# Mutating an antibody against DNA-binding protein HRm

The target is the DNA-binding protein HRm from Rhizobium meliloti. Its site combines a helical surface bearing both acidic and basic side chains with a neighboring loop and strands.

Target sequence: MNKNELVAAVADKAGLSKADASSAVDAVFETIQGELKNGGDIRLVGFGNFSVSRREASKGRNPSTGAEVDIPARNVPKFTAGKGLKDAVN

Starting antibody Fv: VH: QVQLVQSGAEVKKPGASVKVSCKASGYTFTRHPINWMRQAPGQGLEWMGWIQPRKGWPTYADKFQGRVTFTLDTSISTAYMELSRLRSDDTAVYYCAREGTFFNYAFDYWGQGTLVTVSS VL: DVVMTQSPLSLPVTLGQPASISCRSSQSTLTFTGNNLLHWYLQKPGQSPQLLIYLASKRASGVPDRFSGSGSGTDFTLKISRVEAEDVGVYYCMQNLLVPYTFGQGTKLEIK

A model of the two together, with the target as the first chain:
Amino acid sequence: MNKNELVAAVADKAGLSKADASSAVDAVFETIQGELKNGGDIRLVGFGNFSVSRREASKGRNPSTGAEVDIPARNVPKFTAGKGLKDAVN
Amino acid sequence: QVQLVQSGAEVKKPGASVKVSCKASGYTFTRHPINWMRQAPGQGLEWMGWIQPRKGWPTYADKFQGRVTFTLDTSISTAYMELSRLRSDDTAVYYCAREGTFFNYAFDYWGQGTLVTVSS
Amino acid sequence: DVVMTQSPLSLPVTLGQPASISCRSSQSTLTFTGNNLLHWYLQKPGQSPQLLIYLASKRASGVPDRFSGSGSGTDFTLKISRVEAEDVGVYYCMQNLLVPYTFGQGTKLEIK
């Protein structure tokens, strides 16, 4: 299922036009992205949690030269499924 | 009124470090990322990175990785940029800017700029 | 890195005449929701940059309606319908979809 198919399914289930469903779906993802960018979480009880974690700086090797290189720290967005969602697929 | 007020101009020798402050007022500091830019004399704008204020986690442009540090003091709504091992081509005006909310994403308010001159 | 290319780099304009500035990105600025993370700033002489246009086409608060932005994907245009003396300065486009965030080279607008 791609985004257009998701929008169509939402429109059908919610009794919305495809235009209104598309706007709502886009707004959901934009709101999640914006909250994560600002360092917040989205907690959907029974479904899961969208969050950001920090991968710490580390050391690696340049495969061409063997020289040690620094790998910078970075922010990693993640989704952690809640019990309800885990149970639903099992 | 949203304001970003930066610390004053600095003159440094090569090899030194500089720390520029950016004090924010008129909004909830923890709701808006702070971006840092610089502009060499007569040149364009160059993005240096950003810091998200809720957790204080910086992201640096690769060019500055290892020389720049972004920090915060949320108790006084202030962001800091420190650049180390200065060289003459680090002479520039340094700007902080607030990033708008998810409907905007642009840099909607800028500090007045801080001139850093690196000379021997 | 996403390269932002502005044209022209120097733009002398007669007062009261229209002006047009082009910005091209080496990669699309579109999010998956169809927003262009492409913004325009004006730096007046001796001042900090100020936001003019965000998301390709939306005017920032207090920006006169003689300023308009258009375009999508990789090609963008800033237009000034009638240039006034206060419009003098350097215009920058910027993308912030992909790190590092990058600016165009700037377009210096002058009254001739």
């Amino acid at each position: 299922m791609n985004k257009n198919e998701l929008v169509a399914a939402v429109a059908d289930k919610a009794g919305l036009s495809k235009a209104d469903a598309s706007s709502a779906v886009d707004a959901v993802f934009e709101t999640i992205q914006g909250e994560l960018k600002n360092g917040g979480d989205i907690r959907l009880v029974g479904f899961g949690n969208f969050s950001v974690s920090r991968r710490e700086a580390s050391k690696g090797r340049n495969p061409s030269t063997g020289a040690e290189v620094d790998i910078p720290a970075r922010n990693v967005p993640k989704f952690t499924a809640g019990k309800g969602l885990k149970d639903a697929v099992n | 009124q949203v304001q970003l007020v930066q610390s004053g101009a600095e003159v440094k020798k090569p090899g030194a470090s500089v720390k520029v402050s950016c004090k924010a007022s008129g909004y909830t500091f923890t709701r808006h990322p702070i971006n840092w830019m610089r502009q060499a004399p007569g040149q364009g704008l160059e993005w240096m990175g950003w810091i998200q204020p809720r957790k204080g986690w910086p992201t640096y442009a690769d060019k500055f990785q290892g020389r720049v540090t972004f920090t915060l003091d949320t108790s006084i709504s202030t962001a800091y940029m420190e650049l180390s091992r200065l060289r003459s081509d680090d002479t520039a005006v340094y700007y902080c800017a607030r990033e708008g909310t998810f409907f905007n994403y642009a840099f909607d308010y800028w500090g007045q700029g801080t001139l850093v001159t690196v000379s021997s | 890195d996403v390269v932002m290319t502005q044209s022209p780099l120097s733009l002398p304009v007669t007062l009261g005449q229209p002006a047009s500035i082009s910005c091209r990105s080496s990669q699309s600025t579109l999010t998956f929701t169809g927003n262009n993370l492409l913004h325009w700033y004006l730096q007046k002489p001796g001042q900090s940059p100020q936001l003019l246009i965000y998301l390709a086409s939306k005017r920032a608060s207090g920006v006169p309606d003689r300023f308009s932005g258009s375009g999508s994907g990789t090609d963008f245009t800033l237009k000034i319908s009638r240039v006034e003396a206060e419009d003098v300065g350097v215009y920058y486009c910027m993308q912030n979809l992909l790190v590092p965030y990058t600016f165009g080279q700037g377009t210096k607008l002058e009254i001739k």

H: and L: mark the binder's heavy and light chains, and residues without a prefix belong to the target. Numbering is sequential along each chain. All structures and effects on binding come from computation, not experiment. Each design mutates the running best, initially the starting antibody.

## H:P53V and L:T33N

Q: Where does this design stand relative to the running best in predicted binding?

A: About level, so it is set aside. In CDR-L1, L:Asn33 preserves threonine's contacts with Asp26 and Glu30 and adds a hydrogen bond to the Asp26 backbone. Neither residue at H:53 makes steady target contact.

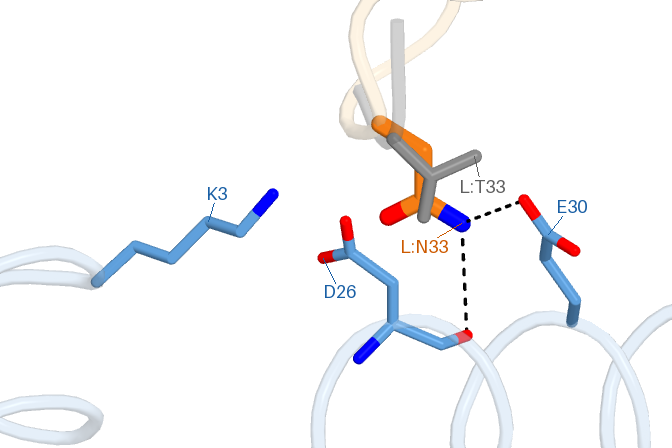
L:T33N near Lys3, Asp26 and Glu30, with the old side chain gray, the new one orange and target residues blue. In every panel, a dashed line is a polar contact in that particular model; the text counts only contacts that most of the models share.

## H:W50D and H:Q52H

Q: Is this design predicted to bind more tightly or loosely than the running best?

A: Far more loosely, with no reliable bound structure. H:Trp50 in CDR-H2 originally rests against Lys37, while H:Gln52 only grazes the site. Losing the aromatic surface may matter, but neither mutation is tested alone.

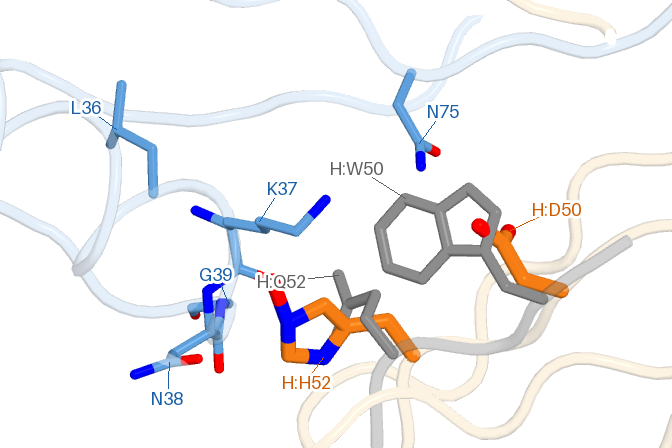
H:W50D and H:Q52H near Lys37, Asn38 and Gly39.

## H:R54K and H:P58E

Q: Does this design retain less predicted affinity than the running best?

A: Yes, it retains less. In CDR-H2, H:Glu58 gains a salt bridge to target Arg54, but H:Lys54 loses arginine's bridge to Glu35 and contact with Gly40. Removing proline may also loosen the loop.

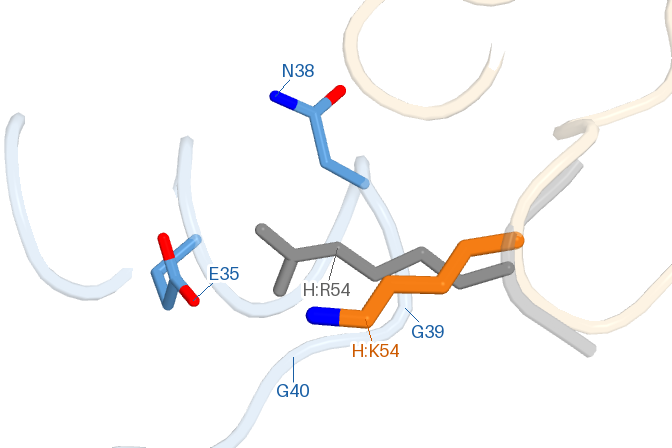
H:R54K near Glu35, Asn38, Gly39 and Gly40.

## H:W57E and L:F32M

Q: How do these mutations affect predicted binding?

A: Very negatively, and the complex cannot be modelled with confidence. H:Trp57 originally covers the strand residues Val52, Ser53, Arg54 and Asn75, while L:Phe32 meets Phe29. Flexible side chains probably replace these broad rings poorly.

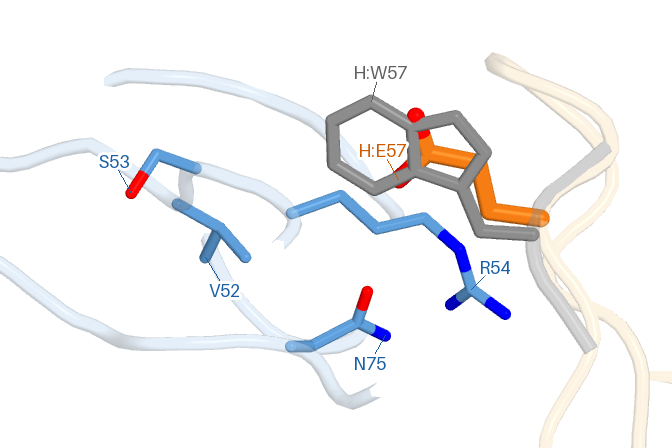
H:W57E near Val52, Ser53, Arg54 and Asn75.

## H:P33N, H:R54K and H:F107N

Q: Where do predictions place this design against the running best?

A: Roughly level, and it is not kept. In CDR-H1, H:Asn33 trades proline's packing on Lys37 for hydrogen bonds to Asn38 and the Lys37 backbone. H:Trp50 loses its Lys37 contact, possibly offsetting them. H:Lys54 preserves the Glu35 bridge, and H:107 stays off the target.

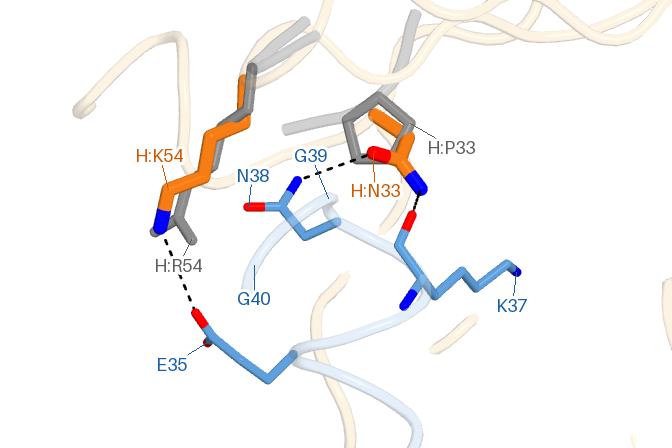
H:P33N and H:R54K near Glu35, Lys37 and Asn38.

## H:R54S and L:Y101W

Q: Is modelled binding tighter or looser?

A: Neither, so the running best stands. H:Ser54 exchanges the Glu35 bridge for a hydrogen bond to the Asn38 backbone, and L:Trp101 in CDR-L3 loses tyrosine's bond to Lys37. New CDR-H3 contacts with Glu30 and Gln33 may compensate.

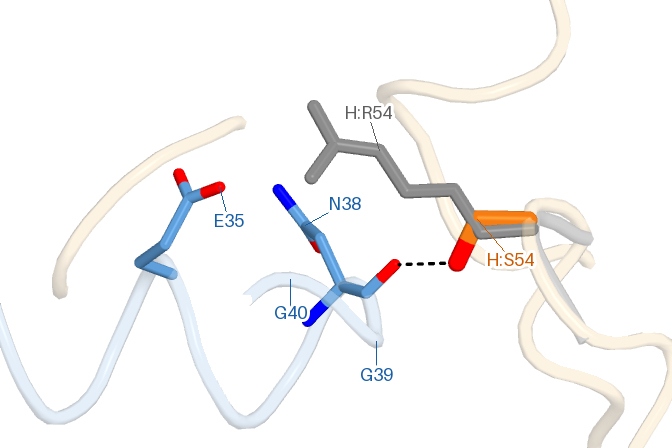
H:R54S near Glu35 and Asn38.

## H:F102T and L:N35D

Q: Does this design lose predicted affinity?

A: No, it retains about the same and is set aside. The smaller H:Thr102 in CDR-H3 still touches Gly34 but no longer Thr31. L:Asp35 replaces a hydrogen bond to Glu30 with a nearby like charge. The contacts do not explain why this is tolerated.

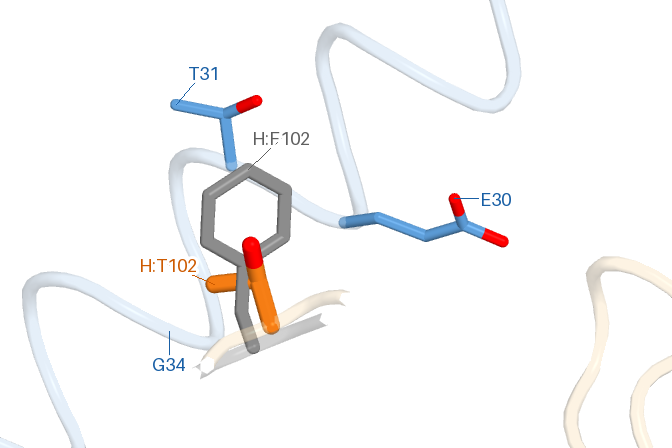
H:F102T near Glu30, Thr31 and Gly34.

## H:T59Q and L:T33E

Q: How is computed binding affected?

A: Negatively. L:Glu33 loses threonine's hydrogen bond to Glu30 and places an acid against both Asp26 and Glu30. Repulsion plausibly outweighs gains elsewhere, including a bridge from H:Asp62 to Arg74. H:59 remains peripheral.

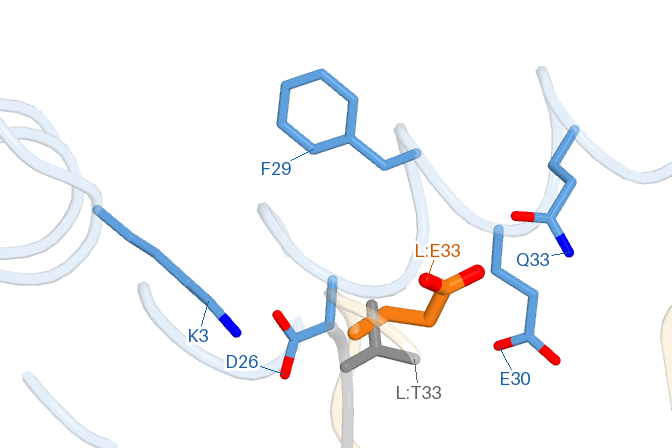
L:T33E near Asp26, Phe29 and Glu30.

## H:P58Y, H:Y105N and L:N35Y

Q: Where does this design stand in predicted binding?

A: Far behind the running best, with no dependable placement on the target. Beforehand, the H:Pro58 backbone bonds to target Arg54, L:Asn35 bonds to Glu30, and H:Tyr105 skims the helix. The new tyrosines might crowd the interface, but the cause is unresolved.

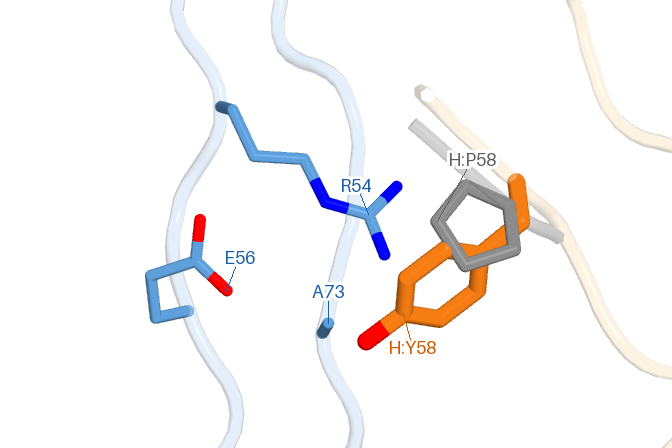
H:P58Y near target Arg54, Glu56 and Ala73.

## H:P33L and H:R54K

Q: Is this design expected to be a tighter or looser binder?

A: Tighter, and it becomes the running best. H:Leu33 lies against Lys37 as proline does, H:Lys54 touches Gly39 and Gly40 without the Glu35 bridge, and H:Thr101 gains contacts with Gly34 and Asn38. Since earlier designs containing H:R54K bring no gain, leucine may suit Lys37's hydrocarbon stem, although its effect is not isolated.

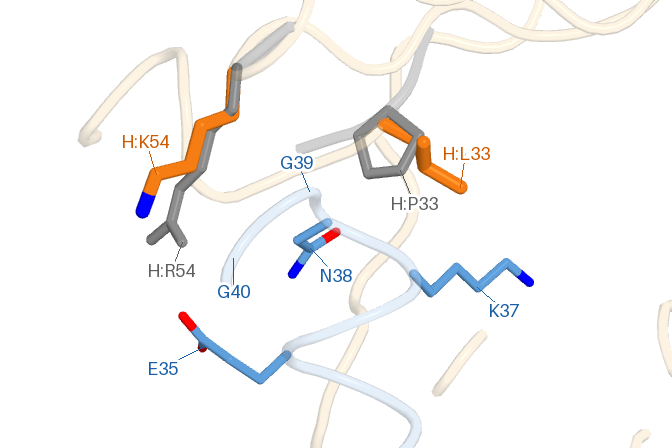
H:P33L and H:R54K near Lys37, Gly39 and Gly40.

## H:K55S and L:Y101E

Q: Does this design retain less modelled affinity than the running best?

A: Yes, far less. H:Lys55 in CDR-H2 touches Gly39 and bonds to its backbone, which serine appears too short to reach. L:Glu101 loses tyrosine's hydrogen bond to Lys37 and forms no salt bridge despite the opposite charge.

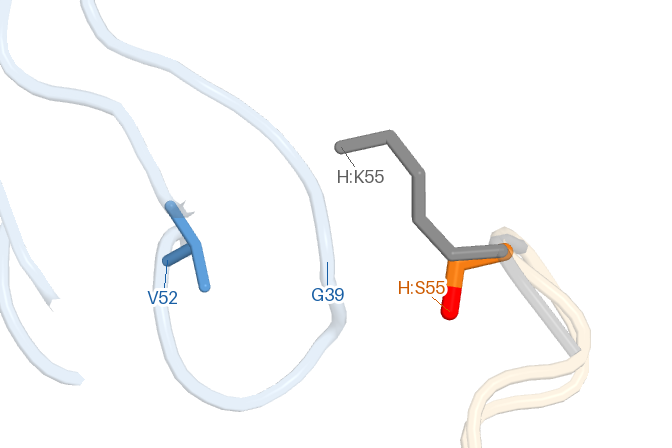
H:K55S near Gly39 and Val52.

## H:Q52V and H:G100N

Q: How does predicted binding respond?

A: Positively, and both mutations are carried forward. H:Val52 stays against Asn38 but gives up glutamine's Gly39 contact and bond to the Lys37 backbone. H:Leu33 now reaches Asn38, and H:Thr101 bonds to the Gly34 backbone. H:100 has no steady target contact in either form, so the benefit may come from how the loops settle.

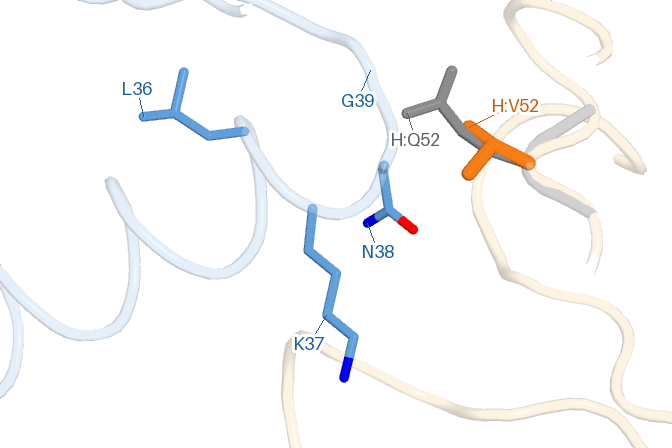
H:Q52V near Lys37, Asn38 and Gly39.

## H:L33E and H:K55Q

Q: Where does computed binding stand against the running best?

A: Far behind. H:Glu33 forms a salt bridge with Lys37, but H:Trp50 loses its packing there, while H:Gln55 preserves lysine's Gly39 contacts. Putting a second acid near Lys37, already paired with H:Glu99, may cost more than the bridge returns.

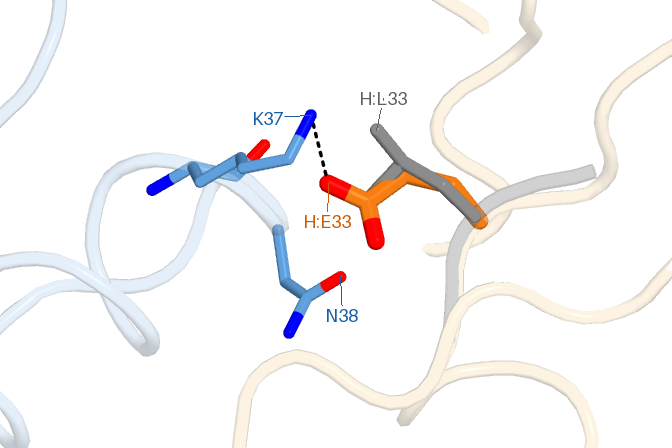
H:L33E near Lys37 and Asn38.

## H:T101A, H:N104L and L:N35K

Q: Is predicted binding tighter or looser?

A: Slightly tighter, making this the running best. L:Lys35 turns a hydrogen bond with Glu30 into a salt bridge with packing. H:Ala101 gives up threonine's bonds to Gly34 and Asn38, and H:104 makes no steady contact. Charge pairing may help, though the earlier tolerance of L:Asp35 suggests a modest role.

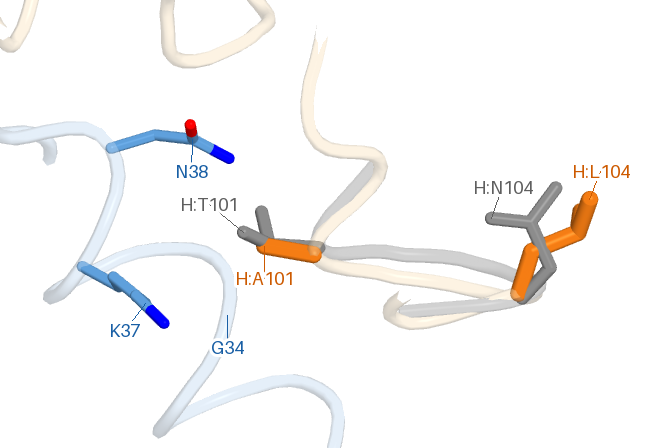
H:T101A and H:N104L with Gly34, Lys37 and Asn38.

## H:R31T and H:W57E

Q: Is this design expected to retain less affinity?

A: Yes, it retains less. H:Glu57 bridges to target Arg54 and bonds to Asn75, but loses tryptophan's coverage of Val52 and Ser53. In CDR-H1, H:Thr31 loses the backbone bond to Asn38. Both designs containing H:W57E fall behind, suggesting that these strands favor a broad ring.

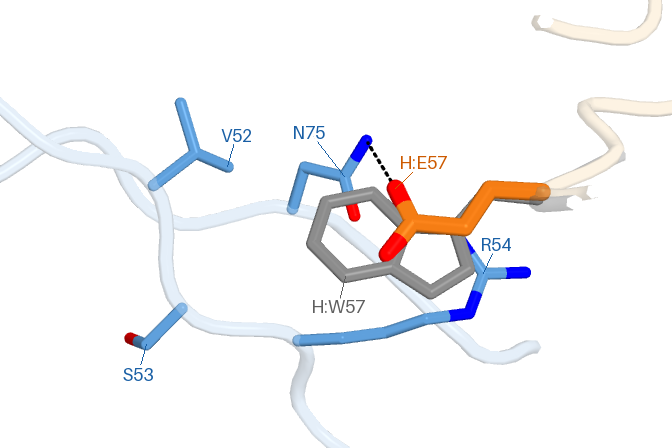
H:W57E beside Val52, Ser53, Arg54 and Asn75.

## H:K54R and H:F102S

Q: How is modelled binding affected?

A: It isn't, really, and neither mutation is kept. H:Arg54 shares lysine's Glu35 bridge and Gly40 contact in this background and also touches Asn38. H:Ser102 loses phenylalanine's packing against Gly34 and Glu35, again suggesting that this ring is dispensable.

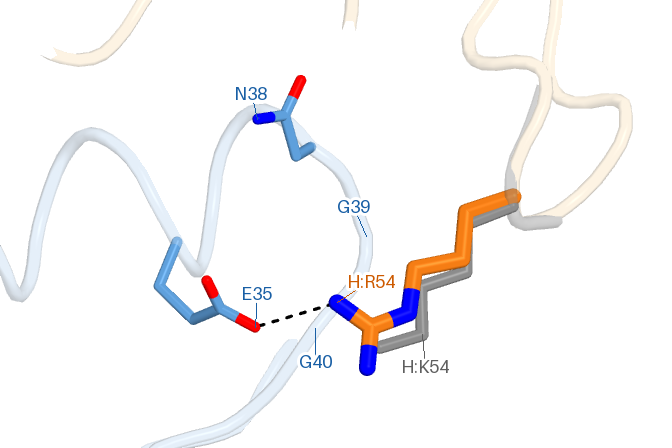
H:K54R near Glu35, Asn38 and Gly40.

## H:F107L and L:N96V

Q: Where does this design stand in predicted binding?

A: Slightly ahead, so it becomes the running best. Neither position, in CDR-H3 and CDR-L3 respectively, steadily contacts the target before or after. However, H:Leu104 now meets Glu30 and H:Tyr105 packs against and bonds to Gln33, while H:Phe102 leaves Gly34 and Glu35. The mutations may reposition CDR-H3 indirectly.

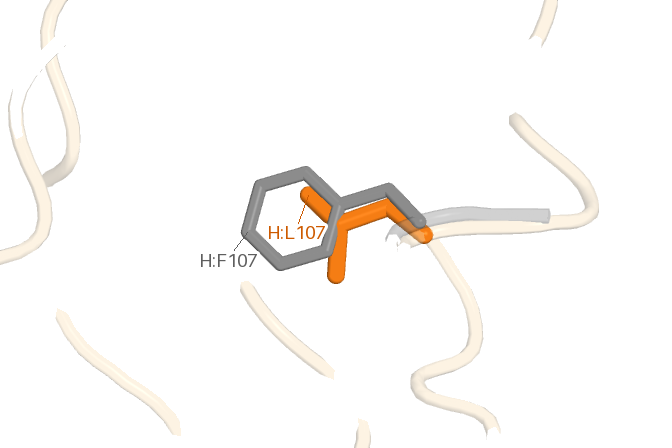
H:F107L, with no target residue close enough to draw.

## H:W50Y and L:F32W

Q: Is computed binding tighter or looser?

A: Looser. The smaller H:Tyr50 only brushes Lys37. L:Trp32 keeps the Phe29 contact and bonds to Gln33, but loses the backbone bond to Lys3, and H:Tyr105 no longer packs against Gln33. Ring shape seems to matter at one or both positions.

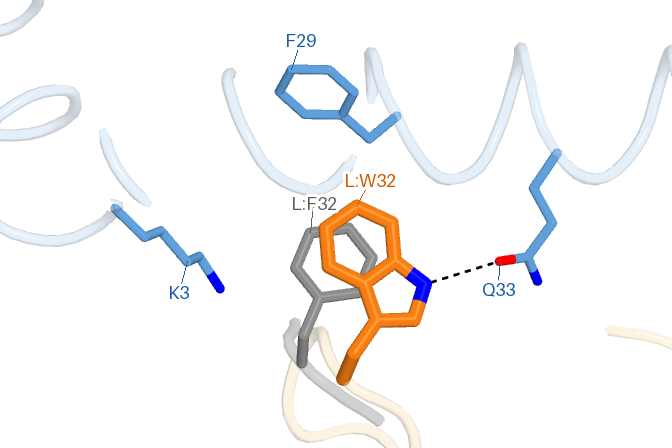
L:F32W near Lys3, Phe29 and Gln33.

## H:T30N and H:A101Y

Q: Does this design retain less predicted affinity than the running best?

A: Yes, it retains less. H:Asn30 loses a glancing contact with Asn38. H:Tyr101 presses against Gly34 and Asn38, which alanine hardly reaches, but H:Tyr105 leaves Gly34. The added bulk may displace a useful neighbor.

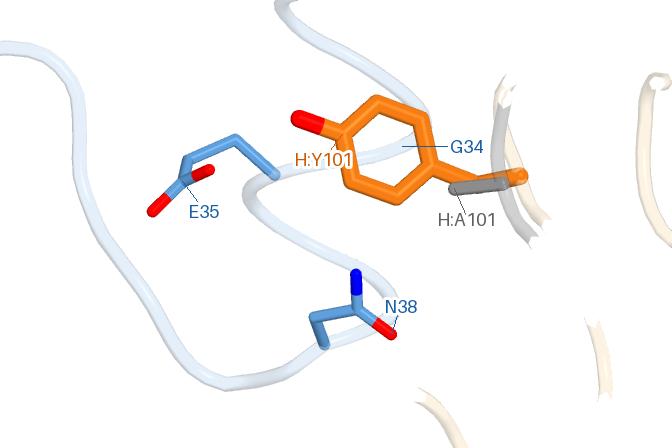
H:A101Y near Gly34, Glu35 and Asn38.

## What the target wants from a binder

The best design overall carries H:P33L, H:Q52V, H:R54K, H:G100N, H:T101A, H:N104L, H:F107L, L:N35K and L:N96V. It is predicted to bind far better than the start, and its interface is modelled with confidence.

Final sequence: VH: QVQLVQSGAEVKKPGASVKVSCKASGYTFTRHLINWMRQAPGQGLEWMGWIVPKKGWPTYADKFQGRVTFTLDTSISTAYMELSRLRSDDTAVYYCARENAFFLYALDYWGQGTLVTVSS VL: DVVMTQSPLSLPVTLGQPASISCRSSQSTLTFTGKNLLHWYLQKPGQSPQLLIYLASKRASGVPDRFSGSGSGTDFTLKISRVEAEDVGVYYCMQVLLVPYTFGQGTKLEIK

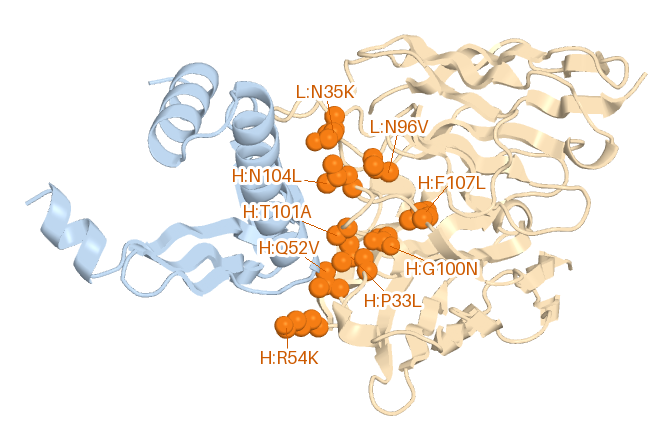
The final complex, with the target pale blue, the binder pale orange and side chains that differ from the start as orange spheres.

Because the mutations come in groups, preferences at single positions are inferences. Around Lys37, the predictions favor nonpolar packing from H:Leu33 and H:Trp50, with H:Glu99 and L:Tyr101 as polar partners. At the adjoining turn they favor H:Val52 against Asn38 and a long hydrogen-bond donor, H:Lys55, reaching the Gly39 backbone. They also favor the rings of H:Trp57 on the strands and L:Phe32 on Phe29, and keeping H:Pro58.

Near Asp26 and Glu30, the favored residues are a neutral polar side chain at L:33 and, more tentatively, lysine at L:35. H:Leu104 and H:Tyr105 lie along the same helix, while H:54 and H:102 tolerate some variety.

The predictions disfavor designs with acids at H:33, H:50, H:57, L:33 or L:101, or a bulky ring at H:101. They favor preserving the existing packing over trading it for a new salt bridge.